# Designing a minibinder against an Aquimarina response regulator

The target is a response regulator from Aquimarina, and the sequence used here may be just one domain of it.

Target sequence: MLKPINILISEDENLNFVLLQKLLQRIIKSPLNIQHAINGKEAVEFCTQDTDLILMDIEMPIMNGFDASEILKQRYPNIPIIIQTAHCSKDHRLKAKKLGCNAFLAKPIIRKDFESLVSYILPAVAAC

The starting design is a 64-residue minibinder with two helices.

Starting sequence: MSEREKRELAREIMRMARPAFEQHIRKVEERKGGSGRATREEVREVLRAVLATARSLFYEFAND

The site centres on a hydrophobic helix face formed by the target's L15, V18, L19 and L23, with P108 and I109 in a nearby loop. Its acidic D12, E13 and E59 lie on one side, and its basic K22, R26 and R111 on the other. The binder's first helix meets the acidic side and L15, while its second crosses the hydrophobic face toward the basic side.

Nothing here is measured: the structures are predictions, and every effect on binding is judged from a computer's rating of the modelled interface. Swaps always refer to the binder, and each variant is made from and compared with the best design so far.

## R18A, H24N, Y59W and D64N

Together these swaps are predicted to be harmless, and the starting design stays. Binder positions 18 and 59 have little or no contact either way. N24 only grazes the target's E13, and N64 gives up the salt bridge to its K22. New contacts elsewhere, including a salt bridge from binder K27 to target D57, may offset those losses.

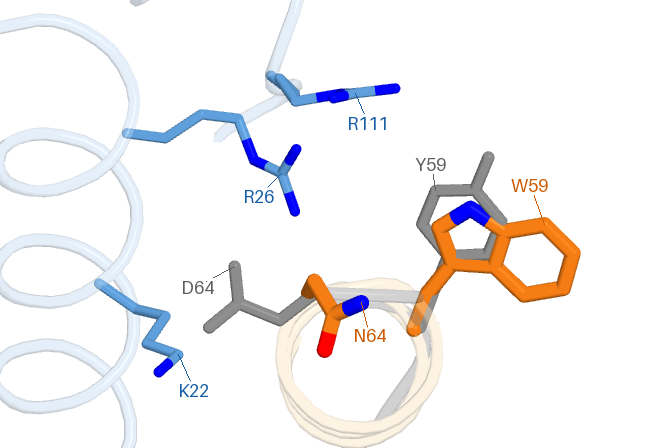
D64N and Y59W with the target's K22, R26 and R111, showing old side chains in gray, new ones in orange and target residues in blue. These views use one predicted model apiece and draw its polar contacts as dashes; the description keeps to bonds found in a majority of the models.

## F61M

Computed binding goes up, and this becomes the best design so far. Phenylalanine lies against the target's V18 and K22, whereas methionine touches only K22. Losing a contact does not explain the gain, but a flexible chain may settle along the lysine's hydrocarbon stem more easily than a rigid ring.

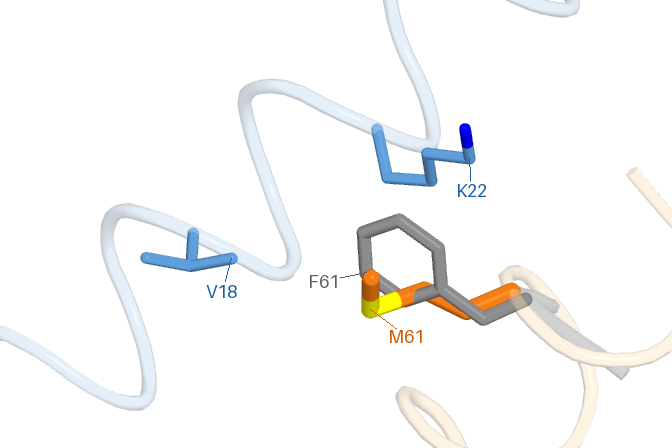
F61M beside the target's V18 and K22.

## Y59W

The variant scores level with the best design so far and is not kept. Neither ring makes steady contact with the target, which probably explains the indifference.

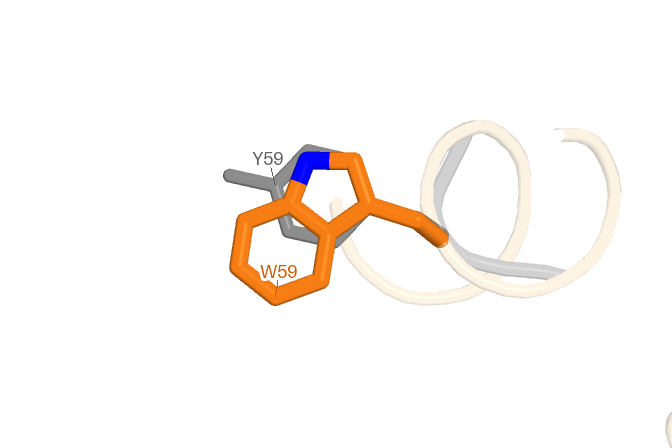
Y59W, with no target residue close enough to draw.

## M16L, H24N, A38P and M61K

Computed binding falls sharply, so the set is dropped. Binder positions 16, 24 and 61 now merely brush the target's L15, E13 and K22, respectively, and loop position 38 stays out of contact. Placing a lysine beside the target's K22 could be unfavourable, but no single swap can be blamed.

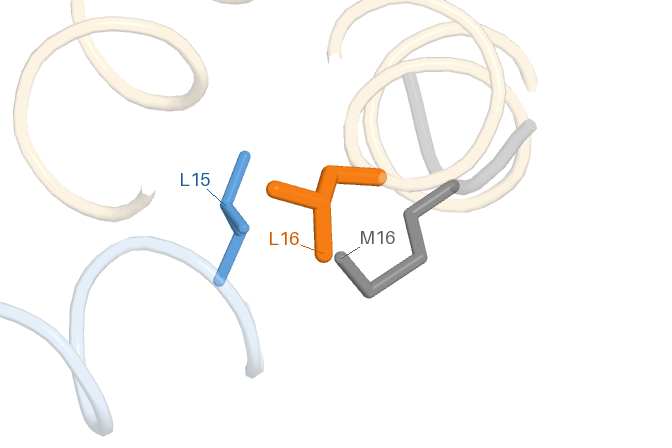
M16L near the target's L15, with the old binder laid onto the new pose.

## G36I, R37P, A62V and D64Q

This combination is predicted to be very harmful and is discarded. The binder can no longer be placed reliably on the target. Of the original residues, only D64 has a steady contact, its salt bridge to the target's K22. Replacing glycine and adding proline might distort the binder's loop, though the cause remains unresolved.

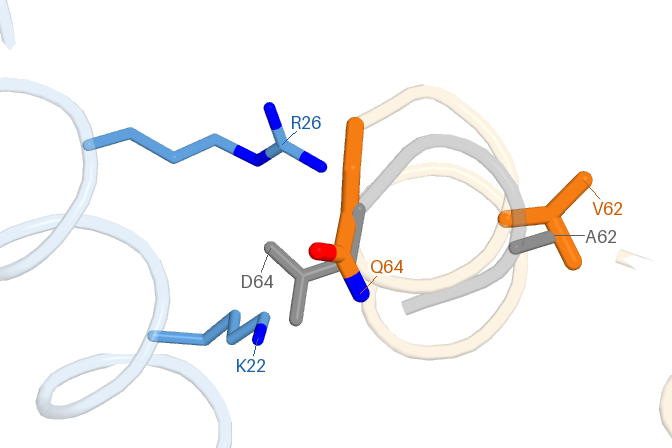
D64Q and A62V near the target's K22 and R26, with the variant laid onto the earlier design's pose.

## A52F, L57W, E60W and N63Q

The variant scores far below the best design so far and is set aside. Its position on the target is uncertain. Large rings replace binder A52, which meets the target's P108; L57, which covers its V18 and L19; and E60, which pairs with its R26 and R111. Crowding is a plausible explanation.

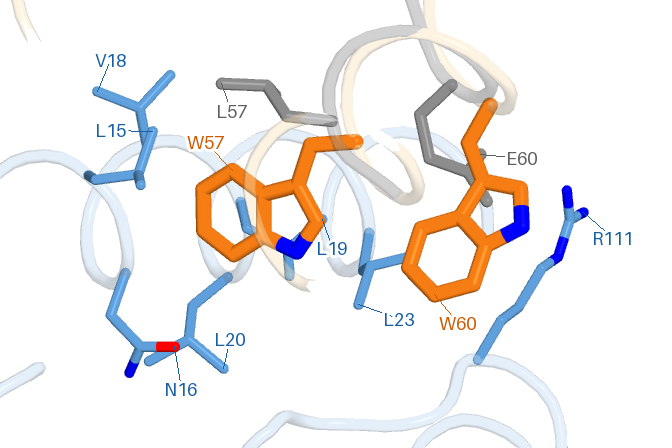
E60W and L57W near the target's L15, V18, L19, L23 and R111, with the variant laid onto the earlier design's pose.

## Q23N

Computed binding drops steeply, and glutamine stays. The binder's Q23 hydrogen-bonds to the target's D12, including its backbone, and rests against E13. Asparagine has the same amide on a chain one carbon shorter, yet holds none of these contacts. Reach therefore seems to matter as much as chemistry.

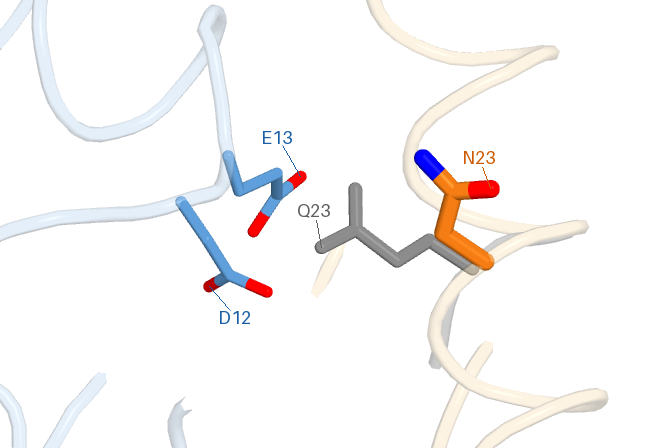
Q23N beside the target's D12 and E13.

## I13A, A20E, H24N and R31Q

These swaps are predicted to be strongly harmful as a group and are not kept. Binder E20 gains hydrogen bonds to the backbone of the target's N14 and L15, but brings a negative charge close to its E13. Binder Q31 loses the salt bridge to target E59, and packing thins elsewhere, including at position 24. Both charge changes look ill suited to this acidic patch, although neither is tested alone.

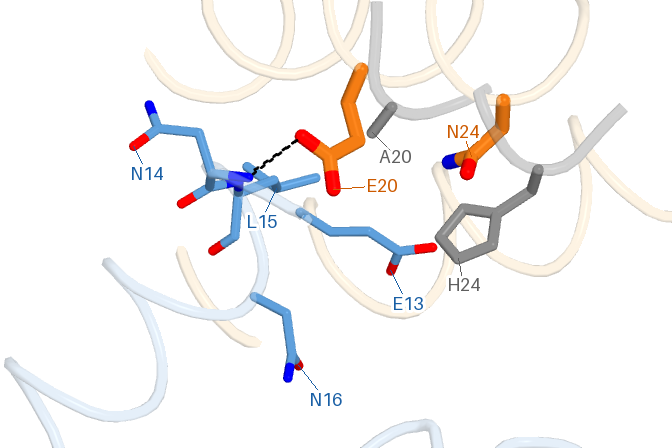
A20E and H24N with the target's E13, N14, L15 and N16.

## M61W

Tryptophan scores below methionine, which is retained. The ring keeps contact with the target's K22 and regains V18, much like the original phenylalanine. Both aromatics trail methionine, suggesting that reaching V18 is not worth the rigid bulk.

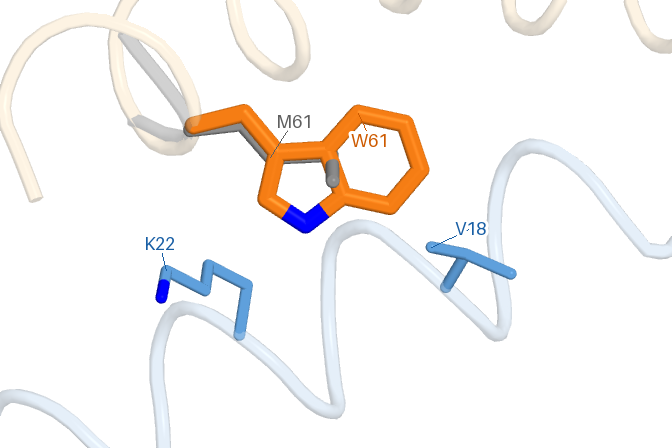
M61W beside the target's V18 and K22.

## L57F

Computed binding goes down by a wide margin, so leucine stays. Phenylalanine adds the target's L15 and K22 to the existing V18 and L19 contacts, and backbone hydrogen bonds appear elsewhere. However, binder T53 and S56 lose target L19, and binder R31 loses its salt bridge to target E59. The ring may force the helix to sit differently, so touching more need not mean fitting better.

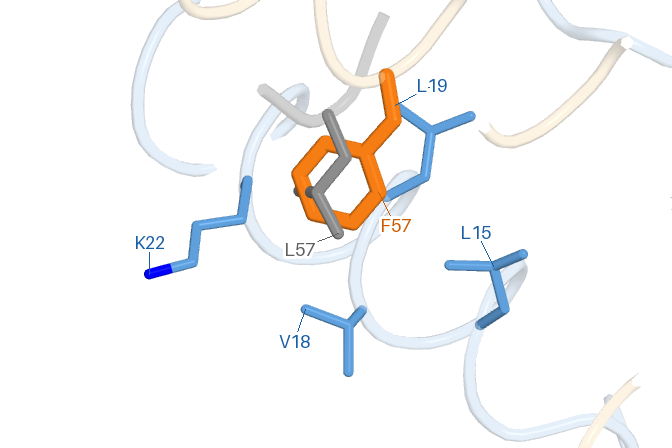
L57F among the target's L15, V18, L19 and K22.

## L57H

This swap is predicted to be very harmful and is rejected. Leucine's contacts with the target's V18 and L19 give way to a complex that cannot be modelled with confidence. Histidine is both flat and polar, probably a poor match for this aliphatic surface.

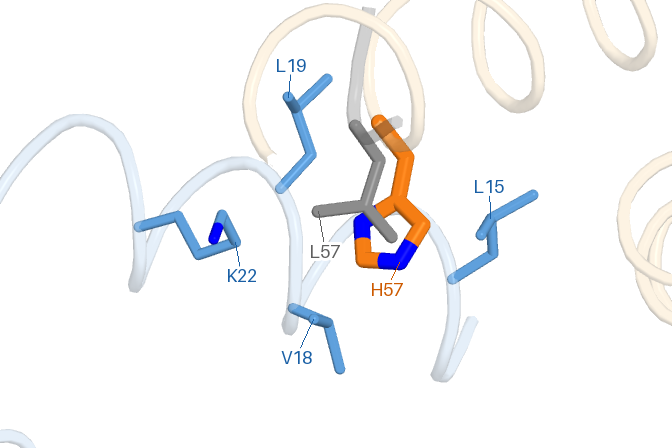
L57H near the target's L15, V18, L19 and K22, with the variant laid onto the earlier design's pose.

## Q23A, K27L, E60M and N63Q

The variant scores far lower and is not carried forward. Binder A23 and L27 give up the polar bonds to the target's D12 and E59. M60 trades salt bridges for packing along the target's K22, L23, R26 and R111, and Q63 hydrogen-bonds to R26. Given the Q23N result, losing glutamine 23 is a likely contributor.

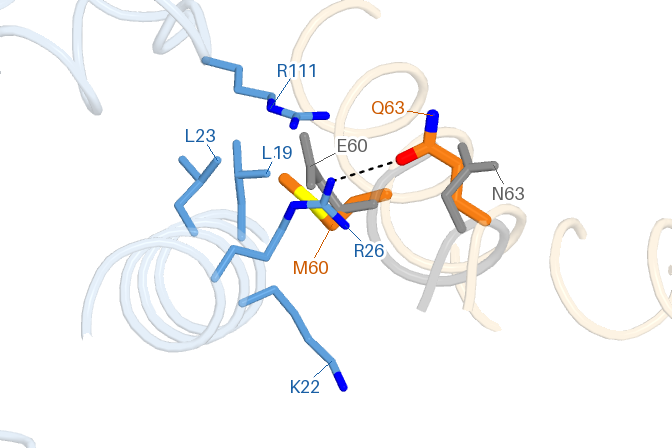
E60M and N63Q with the target's L19, K22, L23, R26 and R111.

## A20V

Computed binding falls heavily, and alanine is kept. Alanine nestles against the target's E13 and L15, while valine retains only E13. The binder's nearby Q23 also loses its hydrogen bond to the backbone of target D12 and its contact with E13. A larger side chain seems to hold the helix away from this loop.

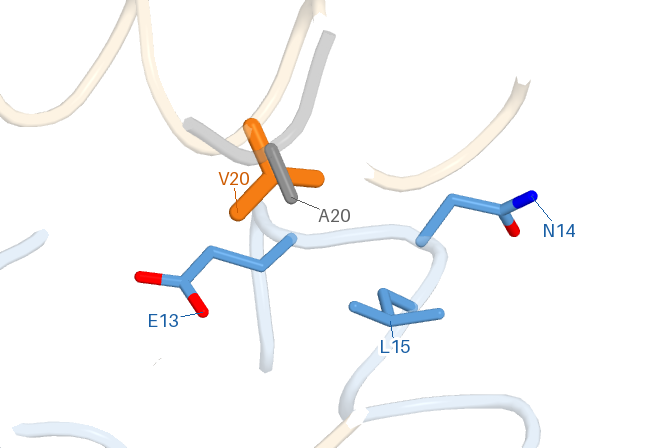
A20V beside the target's E13, N14 and L15.

## A49G, S56L, E60T and D64Q

This variant scores above the best design so far and replaces it, carrying all four swaps forward. Binder L56 keeps serine's contact with the target's L19 and extends to R111. T60 leaves the target's L23, R26 and R111 to lie against K22, Q64 loses the salt bridge to K22, and position 49 still only skims P108.

Added hydrophobic packing may outweigh the lost salt bridges, which are often worth little when exposed to water. The credit nevertheless belongs to the set.

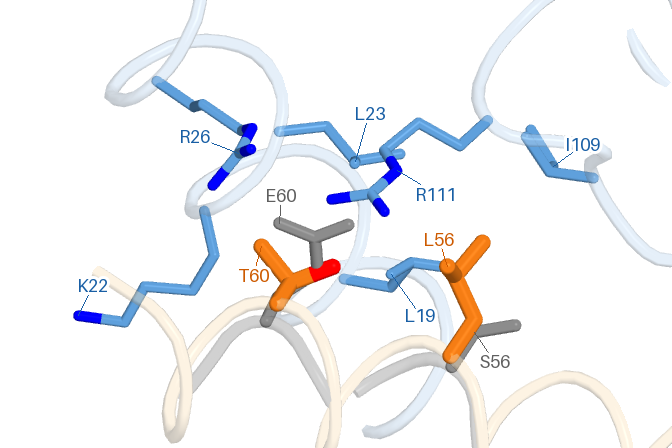
E60T and S56L with the target's L19, K22, L23, R26, I109 and R111.

## L56R

Computed binding goes down, so leucine remains. Arginine keeps the target's L19, reaches P108, I109 and I110, and hydrogen-bonds to that loop's backbone, but loses R111. The richer contacts do not explain the decline. One possibility is the cost of putting a positive charge between a hydrophobic patch and the target's R111.

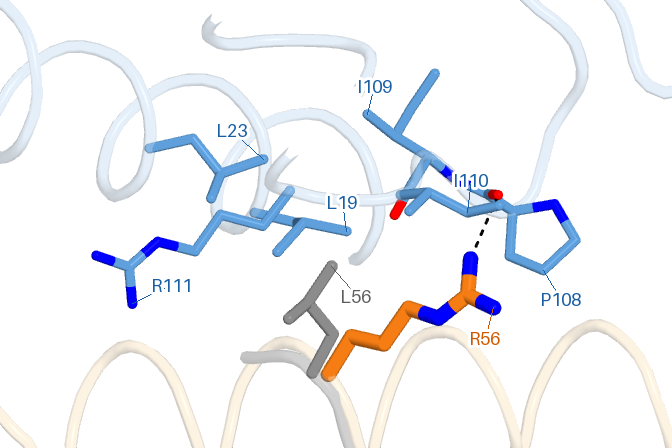
L56R with the target's L19, L23, P108, I109, I110 and R111.

## M16L

The swap is predicted to be harmless but is not adopted. Leucine preserves contact with the target's L15 and adds V18, so either hydrophobic chain appears adequate. This makes M16L a less likely cause of the earlier drop with H24N, A38P and M61K, although the surrounding design has since changed.

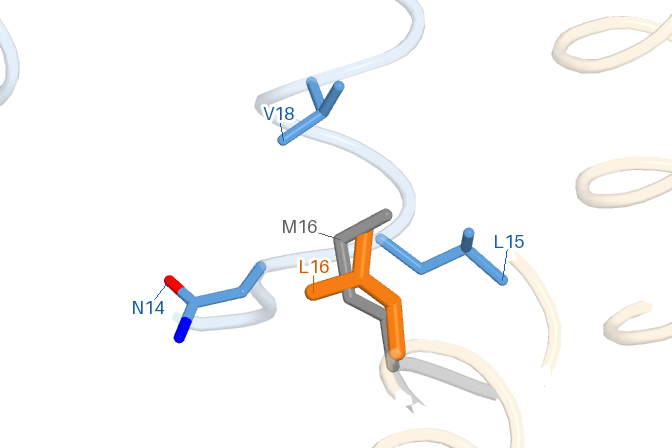
M16L beside the target's N14, L15 and V18.

## M16F, H24N, L56M and M61Q

Computed binding drops greatly, and the set is discarded. No dependable binding arrangement emerges. The replaced residues all touch the target, at L15, E13, L19, R111 or K22, so several disturbances may add up.

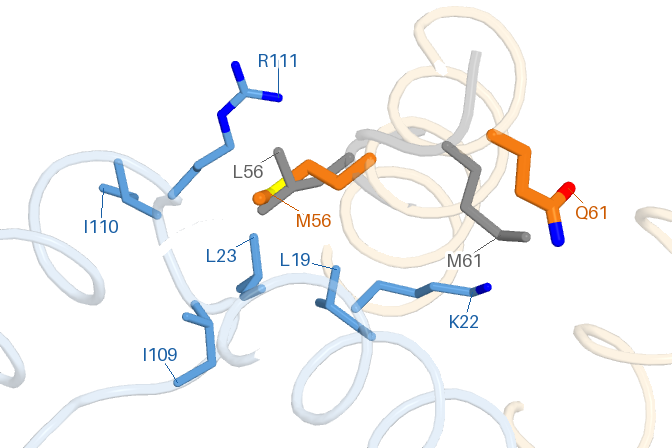
L56M and M61Q near the target's L19, K22, L23, I109 and R111, with the variant laid onto the earlier design's pose.

## H24L

Leucine scores about the same as histidine, which stays. Contact with the target's E13 becomes marginal at no clear cost, suggesting that this binder position contributes little.

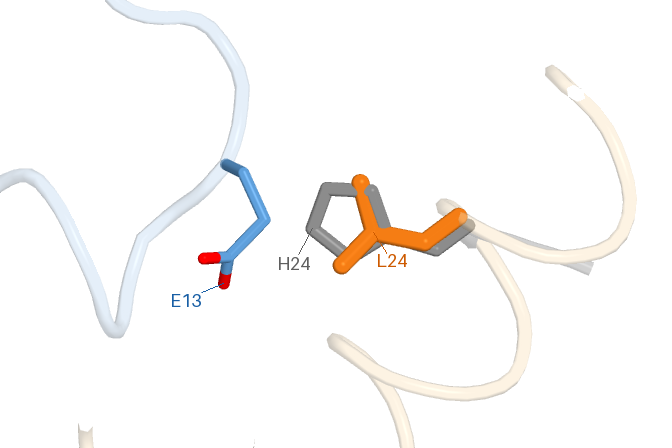
H24L beside the target's E13.

## The resulting design

The best design overall carries F61M together with A49G, S56L, E60T and D64Q. Its computed binding is above that of the start, and its interface is predicted with confidence. In this model, binder R31 hydrogen-bonds to the target's H87 instead of pairing with E59, and binder L57 also reaches target K22.

Final sequence: MSEREKRELAREIMRMARPAFEQHIRKVEERKGGSGRATREEVREVLRGVLATARLLFYTMANQ

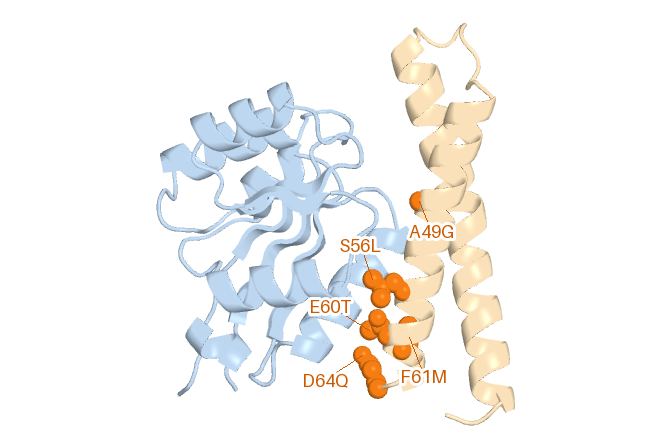
The whole final complex, with the target in pale blue, the binder in pale orange and the side chains that differ from the start as orange spheres.

## What this target wants from a binder

On the acidic side, the predictions favor a small alanine at binder position 20 and a glutamine at 23, long enough to hydrogen-bond to the target's D12. Binder K27 and R31 complement this region, though neither is tested alone.

Across the hydrophobic face, they favor leucine at binder position 57, leucine over arginine at 56, and methionine or leucine at 16. Binder T53 and A52 complete this surface against the target's L15, L19 and P108. Beside the target's K22, methionine is preferred at binder position 61. Salt bridges from binder positions 60 and 64 appear dispensable, at least alongside L56 and G49, and positions 24 and 59 tolerate the single swaps tried.

The predictions argue against enlarging binder position 20, shortening 23, or placing aromatic rings at 57 or 61. Here, a side chain that fits while preserving its neighbours' contacts tends to score better than one that simply touches more of the target.